The target is the bacterial ribosome-associated translation inhibitor RaiA.

Target sequence: MRITARNFELTETLREYISKRLGHLNRYSDHIIDSEIILIEERGQYKGEMIVKVKGRTIKAETKDNDVLKVVDELKDIVIRELKKYEEKLKDHRR

Starting nanobody, numbered sequentially along the chain: EVQLVESGGGLVQAGGSLRLSCVASGITLDDYAMAWYRQPPGNERDWVATIVGGILFFADSVKGRFTVSRDNAKNTLYLQMNSLEPEDTATYYCWDYDRKIWGQGTLVTVSS

Structure prediction before any mutation:
């Protein structure tokens, strides 16, 4: 997964920790084509966007908080929920 | 059982200092991300500080006044609070990001 940081330093240690925390989204779907997270610092707040391209659609999530790791966790939770919904719809069409 | 227990809170005059402790049991704090949060009376929990892999993040309202440290031998996270202001009055909590557990909280009251 690509990680982009704007207006703050993304050290290698922080990048590695965020990557570890995001984990592997392919546990929730085999249809993932591309994924990225963009973190932007603005006046003591972190805005996060997470974009996951799957077969046939794009899942987008965004949130903000002054705790950057809370932003990462909230984005992950939203995307996982949306991936599960996507996979359930695929199952229903296969029935 | 995994627990986080905060201590060191109390009544302090403005301009004073306190050191809070968060002792972990049932887990080891090494290399995990931890935070301090606080809940002012009648308000929601606000983020104060985060430590991850030796990197520290602070809320703007506490920068330069607060610092965070870890003593792995004692399995303890510290919040050193200096130049305290009445607006710092809150119940302070430690948070483990990986295990998603809160401590019980310790009350800090800063008087004028």
């Amino acid at each position: 997964m690509r990680i982009t940081a704007r207006n703050f330093e993304l050290t290698e240690t922080l990048r590695e920790y965020i990557s570890k925390r995001l984990g592997h989204l392919n546990r929730y779907s085999d249809h993932i084509i591309d994924s990225e997270i963009i973190l932007i610092e603005e006046r003591g707040q972190y805005k996060g966007e997470m974009i996951v391209k799957v077969k046939g659609r794009t899942i987008k999530a965004e949130t903000k908080d002054n705790d950057v790791l809370k932003v990462v966790d909230e984005l992950k939770d939203i995307v996982i929920r949306e991936l599960k919904k996507y996979e359930e719809k695929l199952k229903d069409h296969r029935r | 059982e995994v627990q986080l227990v905060e201590s060191g809170g109390g009544l302090v005059q403005a301009g004073g200092s306190l050191r809070l402790s968060c002792v972990a049991s049932g887990i080891t704090l090494d290399d995990y991300a931890m935070a301090w949060y606080r809940q002012p009376p009648g308000n929601e929990r606000d983020w104060v500080a985060t430590i991850v892999g030796g990197i520290l993040f602070f809320a703007d309202s506490v920068k330069g006044r607060f610092t965070v440290s870890r003593d792995n031998a004692k399995n303890t996270l510290y919040l050193q609070m200096n130049s305290l202001e009445p607006e710092d009055t809150a119940t302070y909590y430690c948070w483990d990001y990986d295990r998603k557990i809160w401590g019980q909280g310790t009350l800090v009251t800063v008087s004028s």

All structures and binding outcomes here are computed estimates, and none has been measured.

Would adopting V52L, in the binder's CDR2, be worthwhile for binding?

Prediction: Yes, binding improves, and the swap is kept. Val52 touches only target Tyr17, whereas Leu52 also reaches Thr13, Leu14 and Leu69, probably filling this largely hydrophobic patch better. Binder Ile55 and Phe57 lose contact with target Leu14, and binder Asp98 loses its hydrogen bond to Tyr17. Binder Lys100 gains a salt bridge with target Asp77.

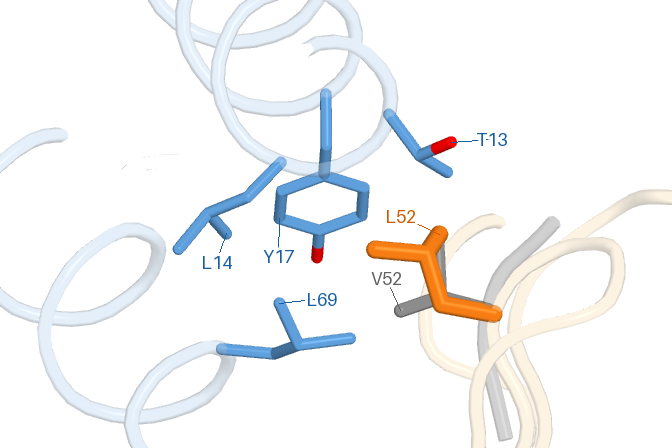
V52L, with the old side chain in gray, the new one in orange, and target Thr13, Leu14, Tyr17 and Leu69 in blue. In every panel, a dashed line is a polar contact in that particular model; some don't hold up in repeat predictions, and the text doesn't count them.

What does L29I, in CDR1, do to binding?

Prediction: It leaves binding essentially unchanged. Neither leucine nor its isomer isoleucine makes lasting contact with the target here, so the swap is set aside.

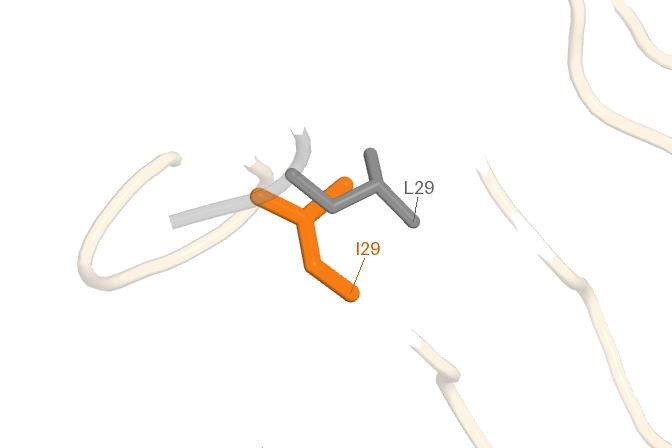
L29I, with no target residue near enough to draw.

Relative to the best design so far, would Y97S, in CDR3, raise or lower binding?

Prediction: Lower it sharply, most likely. Binder Tyr97 rests against target Asp67 and Leu69, hydrogen-bonds to Asp67, and bonds through its backbone to Arg21. The serine variant has no reliable docked structure and is dropped. Serine keeps a hydroxyl but presumably lacks the reach and bulk to replace tyrosine.

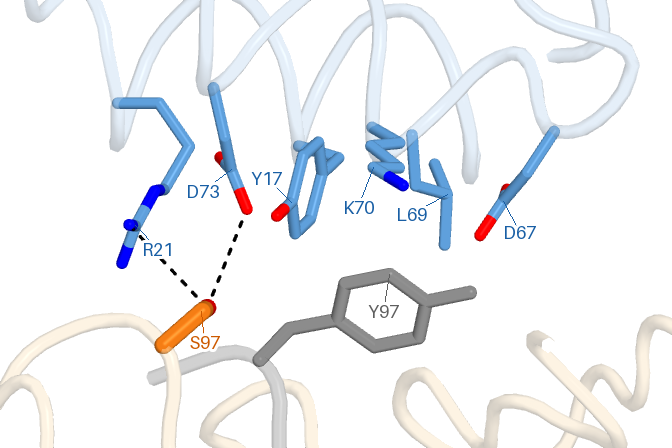
Y97S beside target Arg21, Asp67 and Leu69.

Does Y97F make the association with RaiA less stable?

Prediction: Yes, far less stable, and the swap is discarded. Phenylalanine keeps the ring but lacks the hydroxyl that can bond to target Asp67. That suggests the hydroxyl matters, although no trustworthy pose emerges to show what happens to the contacts.

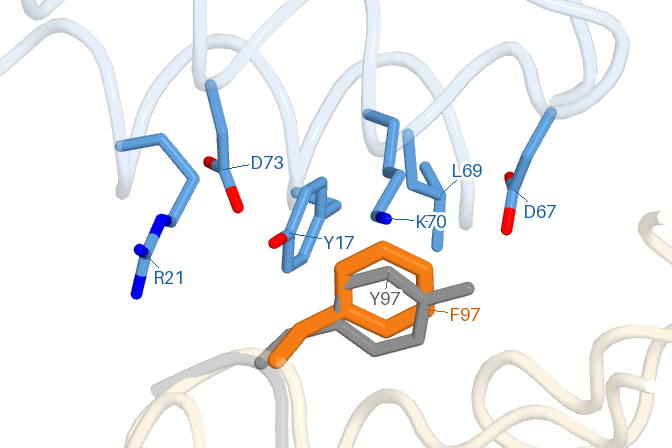
Y97F beside target Arg21, Asp67 and Leu69.

Should Y32H, in CDR1, be considered a downgrade from the best design so far?

Prediction: No, essentially a lateral move. Binder Tyr32 only grazes target Tyr17 and Lys20, and His32 makes no consistent contact, so little seems to be at stake. Tyrosine stays.

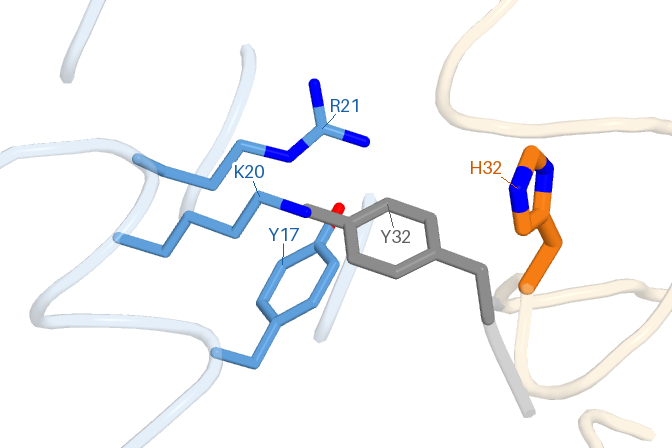
Y32H near target Tyr17, Lys20 and Arg21.

If I55T were made in CDR2, would it be worth keeping?

Prediction: Yes, binding improves, and Thr55 joins Leu52 in the best design so far. Binder Ile55 lies against target Thr11 and Thr13, while Thr55 hydrogen-bonds to Thr13. A small polar side chain plausibly suits these two threonines better than a purely hydrophobic one.

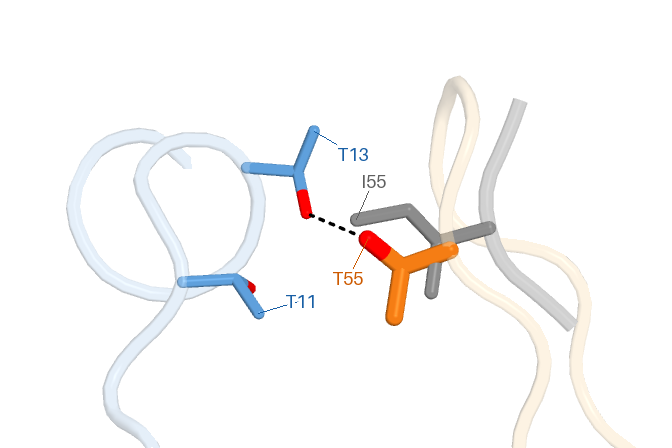
I55T beside target Thr11 and Thr13.

How does L52F + G53N + Y97W + D98K, spanning CDR2 and CDR3, affect binding?

Prediction: It impairs binding severely, leaving no dependable pose, and the variant is dropped. The swaps put larger rings at binder positions 52 and 97 and add a side chain at Gly53, which skims target Thr13. They also replace Asp98, the salt-bridge partner of target Arg21, with a positive charge. Crowding and repulsion are both plausible, but no single swap can be blamed.

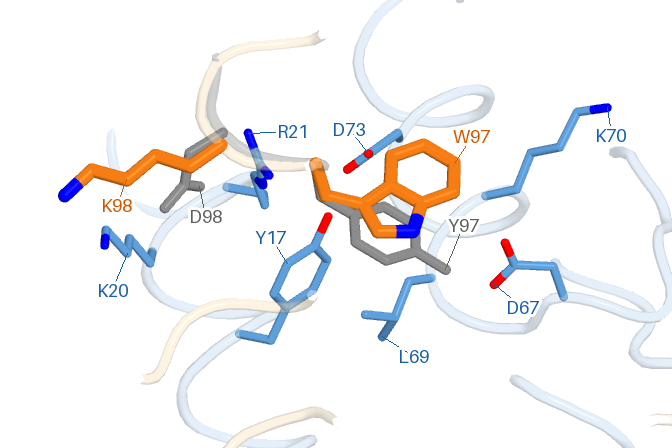
Y97W + D98K laid onto the earlier design's pose, near target Arg21, Asp67 and Leu69.

Would A33P, in CDR1, be expected to strengthen or weaken binding?

Prediction: Neither; binding likely stays about the same. Alanine and proline both sit against target Tyr17, so either compact side chain appears to serve. Ala33 remains in the best design so far.

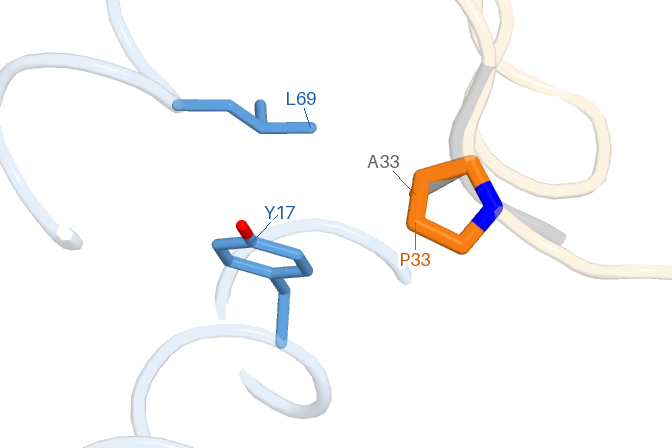
A33P near target Tyr17 and Leu69.

Does Y32D destabilize the complex?

Prediction: No, stability is about the same, and the swap is set aside. In this design binder Tyr32 has no persistent contact with the target, and Asp32 makes none either. As with histidine, the position seems tolerant.

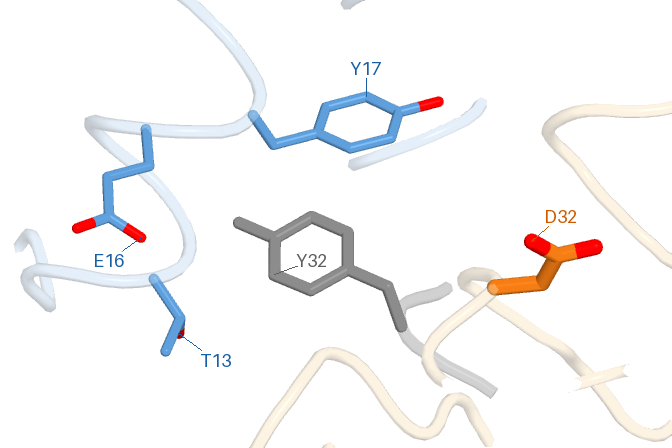
Y32D near target Thr13, Glu16 and Tyr17.

Is L29I + Y32D + A33P + F57Y a step down from the best design so far?

Prediction: No, an upgrade, and all four swaps are carried forward. Binder positions 29 and 32 still lack stable contacts, Pro33 still meets target Tyr17, and Tyr57 in CDR2 leans on target Val68 as Phe57 does. The contacts therefore do not explain the gain. The three CDR1 swaps each change little alone, but F57Y is never tested by itself, so the credit belongs to the combination.

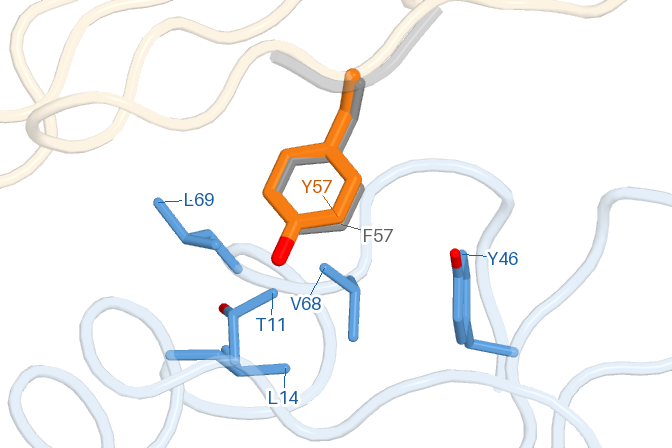
F57Y near target Leu14, Tyr46 and Val68.

Would F58Y, in CDR2, be worth adopting?

Prediction: Not especially; binding barely changes. Neither ring at binder position 58 engages the target steadily, so the added hydroxyl has no evident partner there. Phe58 stays.

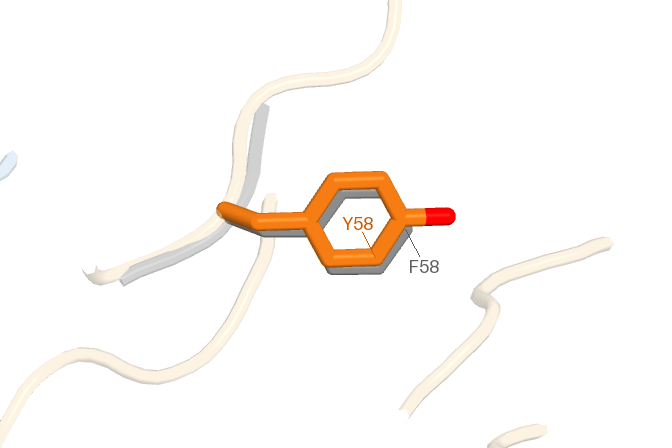
F58Y, with no target residue within drawing range.

What does L52R do to the binder's hold on RaiA?

Prediction: It greatly weakens it, so Leu52 stays. Arg52 keeps contact with target Tyr17, hydrogen-bonds to the backbone of Thr13 and forms a salt bridge with Glu16, but gives up Leu14 and Leu69. The pose shifts, and binder Tyr57 comes away from target Val68. The new polar bonds apparently cannot repay the lost hydrophobic fit.

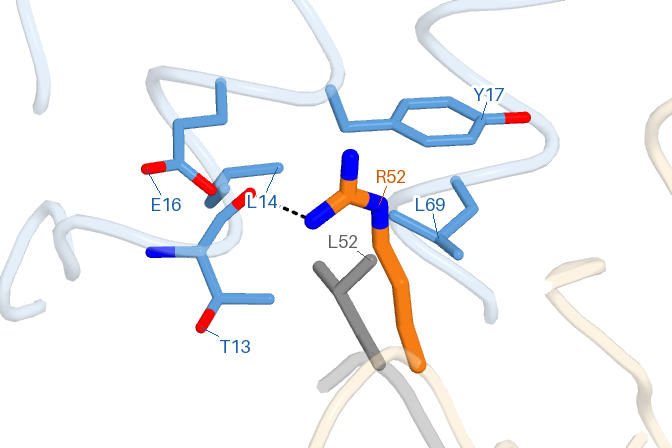
L52R among target Thr13, Leu14, Glu16, Tyr17 and Leu69.

Compared with the best design so far, would G53R, in CDR2, raise or lower binding?

Prediction: Neither, most likely. Binder Gly53 just brushes target Thr13, and Arg53 only brushes Thr13 and Glu16, forming no salt bridge despite the nearby acid. This peripheral position seems to have room for a long side chain without rewarding it, and glycine is retained.

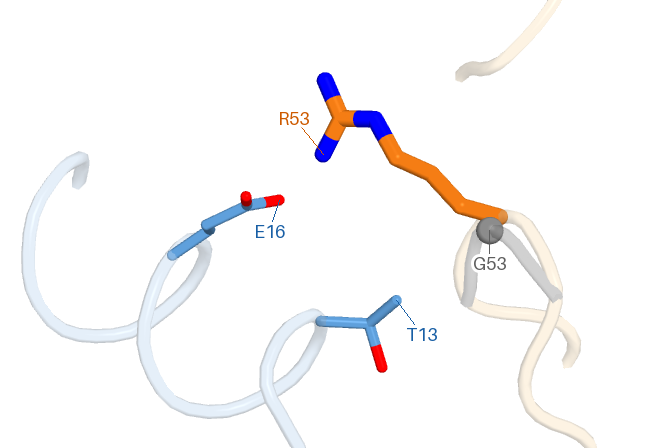
G53R near target Thr13 and Glu16.

Does Y97F, made now in the design carrying Thr55 and the four combined swaps, make the association less stable?

Prediction: Yes, clearly less stable, and Tyr97 is kept. This time there is a pose to inspect. Phe97 retains the backbone bond to target Arg21 and the contact with Leu69, but loses both its hydrogen bond and its packing with Asp67. Binder Tyr37 also stops packing against Asp67, while binder Trp47 and Thr50 gain hydrogen bonds to it. These substitutes seem not to make up for the tyrosine hydroxyl.

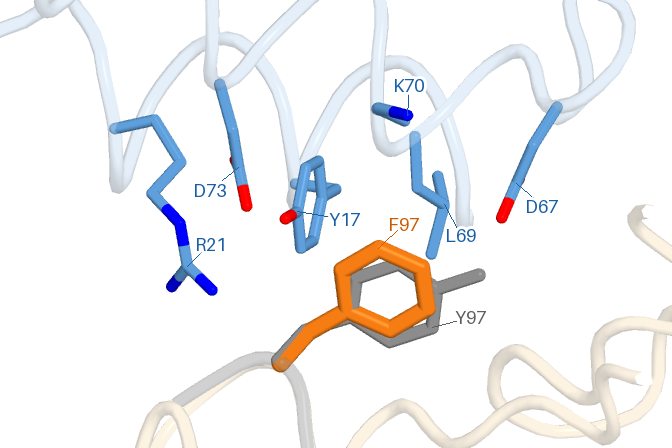
Y97F in the later design, beside target Arg21, Asp67 and Leu69.

Should T50K, in CDR2, count as a downgrade?

Prediction: Yes, a large one, and it is discarded. Binder Thr50 touches target Leu69; Lys50 keeps that contact and adds packing and a salt bridge with Asp67. Binder Asp46 and Trp47 also gain hydrogen bonds to target Asn66. However, binder Leu52 loses target Leu14, Thr55 loses its bond to Thr13, and Tyr57 loses Val68. The long lysine may gain its charge pair at the cost of unseating the rest of CDR2.

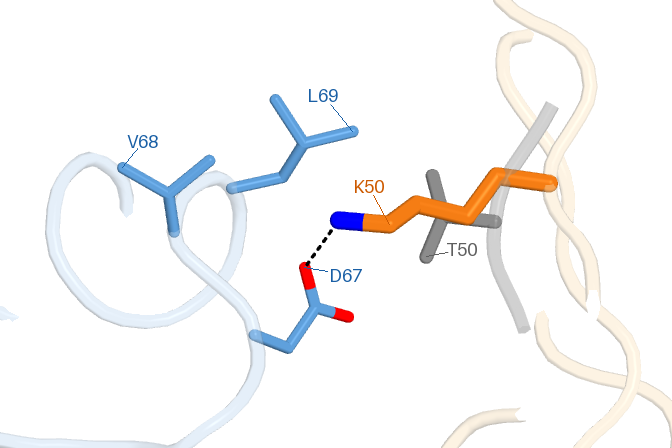
T50K beside target Asp67, Val68 and Leu69.

If D98E were adopted in CDR3, would it help binding?

Prediction: Not especially; binding is much the same. Binder Asp98 forms a salt bridge with target Arg21, and the longer Glu98 pairs with both Lys20 and Arg21. Either acid appears to suit this basic patch, and the extra pairing brings no clear benefit. Asp98 stays.

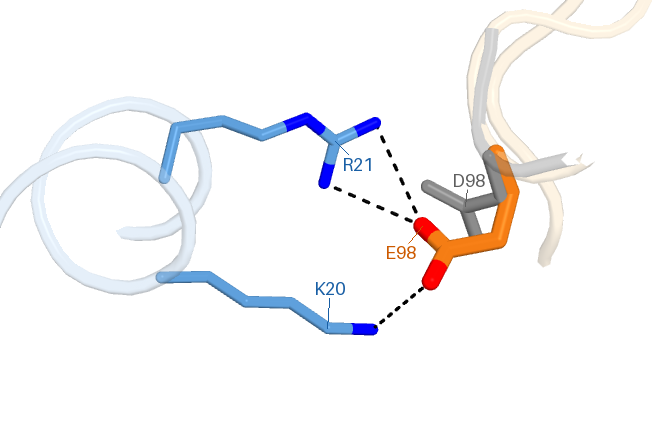
D98E beside target Lys20 and Arg21.

What effect does Y57R have on binding?

Prediction: It leaves binding about where it is. Binder Arg57 lies against target Val68 just as Tyr57 does, perhaps using the hydrocarbon part of its side chain. A ring does not seem essential here, but Tyr57 is retained.

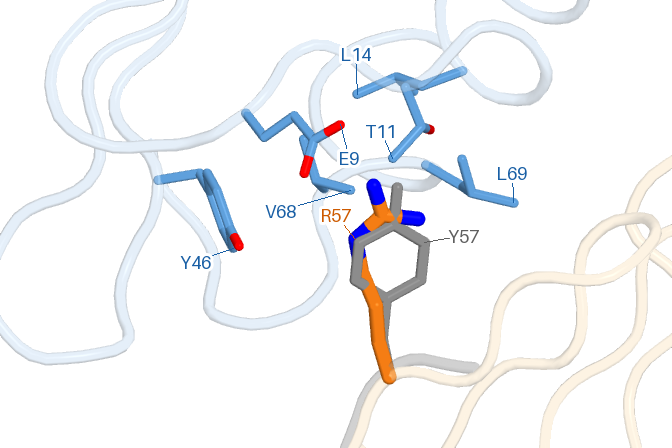
Y57R near target Leu14, Tyr46 and Val68.

Would Y97D be expected to raise or lower binding relative to the best design so far?

Prediction: Lower it greatly, most likely, and the swap is dropped. Asp97 keeps the contact with target Leu69 and the backbone bond to Arg21, and adds a salt bridge with Arg21 plus packing and a hydrogen bond with Tyr17. Yet it loses Asp67 and sits near the like-charged target Asp73.

Elsewhere, binder Thr50 gains a bond to target Asp67, and binder Lys100 pairs with Asp73 but approaches the positive Arg21. Binder Tyr37 and Leu52 lose their packing with target Asp67 and Leu69, respectively. Repulsion may contribute, but the feature shared with serine and phenylalanine is the loss of tyrosine's link to Asp67.

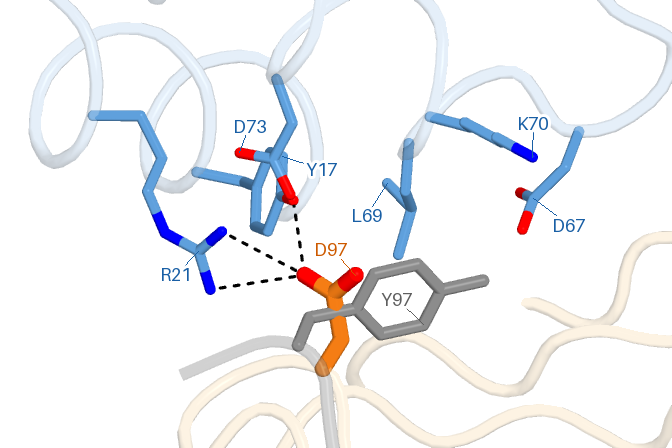
Y97D among target Tyr17, Arg21, Asp67, Leu69 and Asp73.

The best design overall is L29I + Y32D + A33P + V52L + I55T + F57Y. It has a confidently modelled interface and is predicted to bind far better than the starting nanobody.

Final sequence: EVQLVESGGGLVQAGGSLRLSCVASGITIDDDPMAWYRQPPGNERDWVATILGGTLYFADSVKGRFTVSRDNAKNTLYLQMNSLEPEDTATYYCWDYDRKIWGQGTLVTVSS

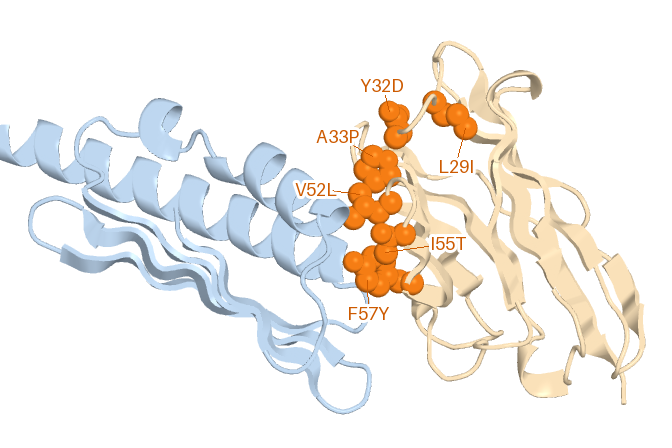
The whole final complex, with the target in pale blue, the binder in pale orange, and side chains that differ from the start as orange spheres.

Against RaiA, the predictions favor tyrosine at binder position 97, where a ring covers target Leu69 and a hydroxyl can reach Asp67. Framework Tyr37 and Trp47 back it up around target Asp67 and Asn66. They also favor leucine at binder position 52 for the patch of target Thr13, Leu14, Tyr17 and Leu69, a small residue such as threonine at 50, and threonine at 55 to bond with Thr13.

Other binder positions allow more choice: either acid at 98 facing target Arg21, alanine or proline at 33 against Tyr17, and tyrosine or arginine at 57 against Val68. Positions 29, 32, 53 and 58 tolerate the single swaps tried. The predictions argue against replacing Tyr97 or putting long, charged side chains at 50 or 52, since a new salt bridge does not appear to compensate for disturbing the central packing and hydrogen bonds.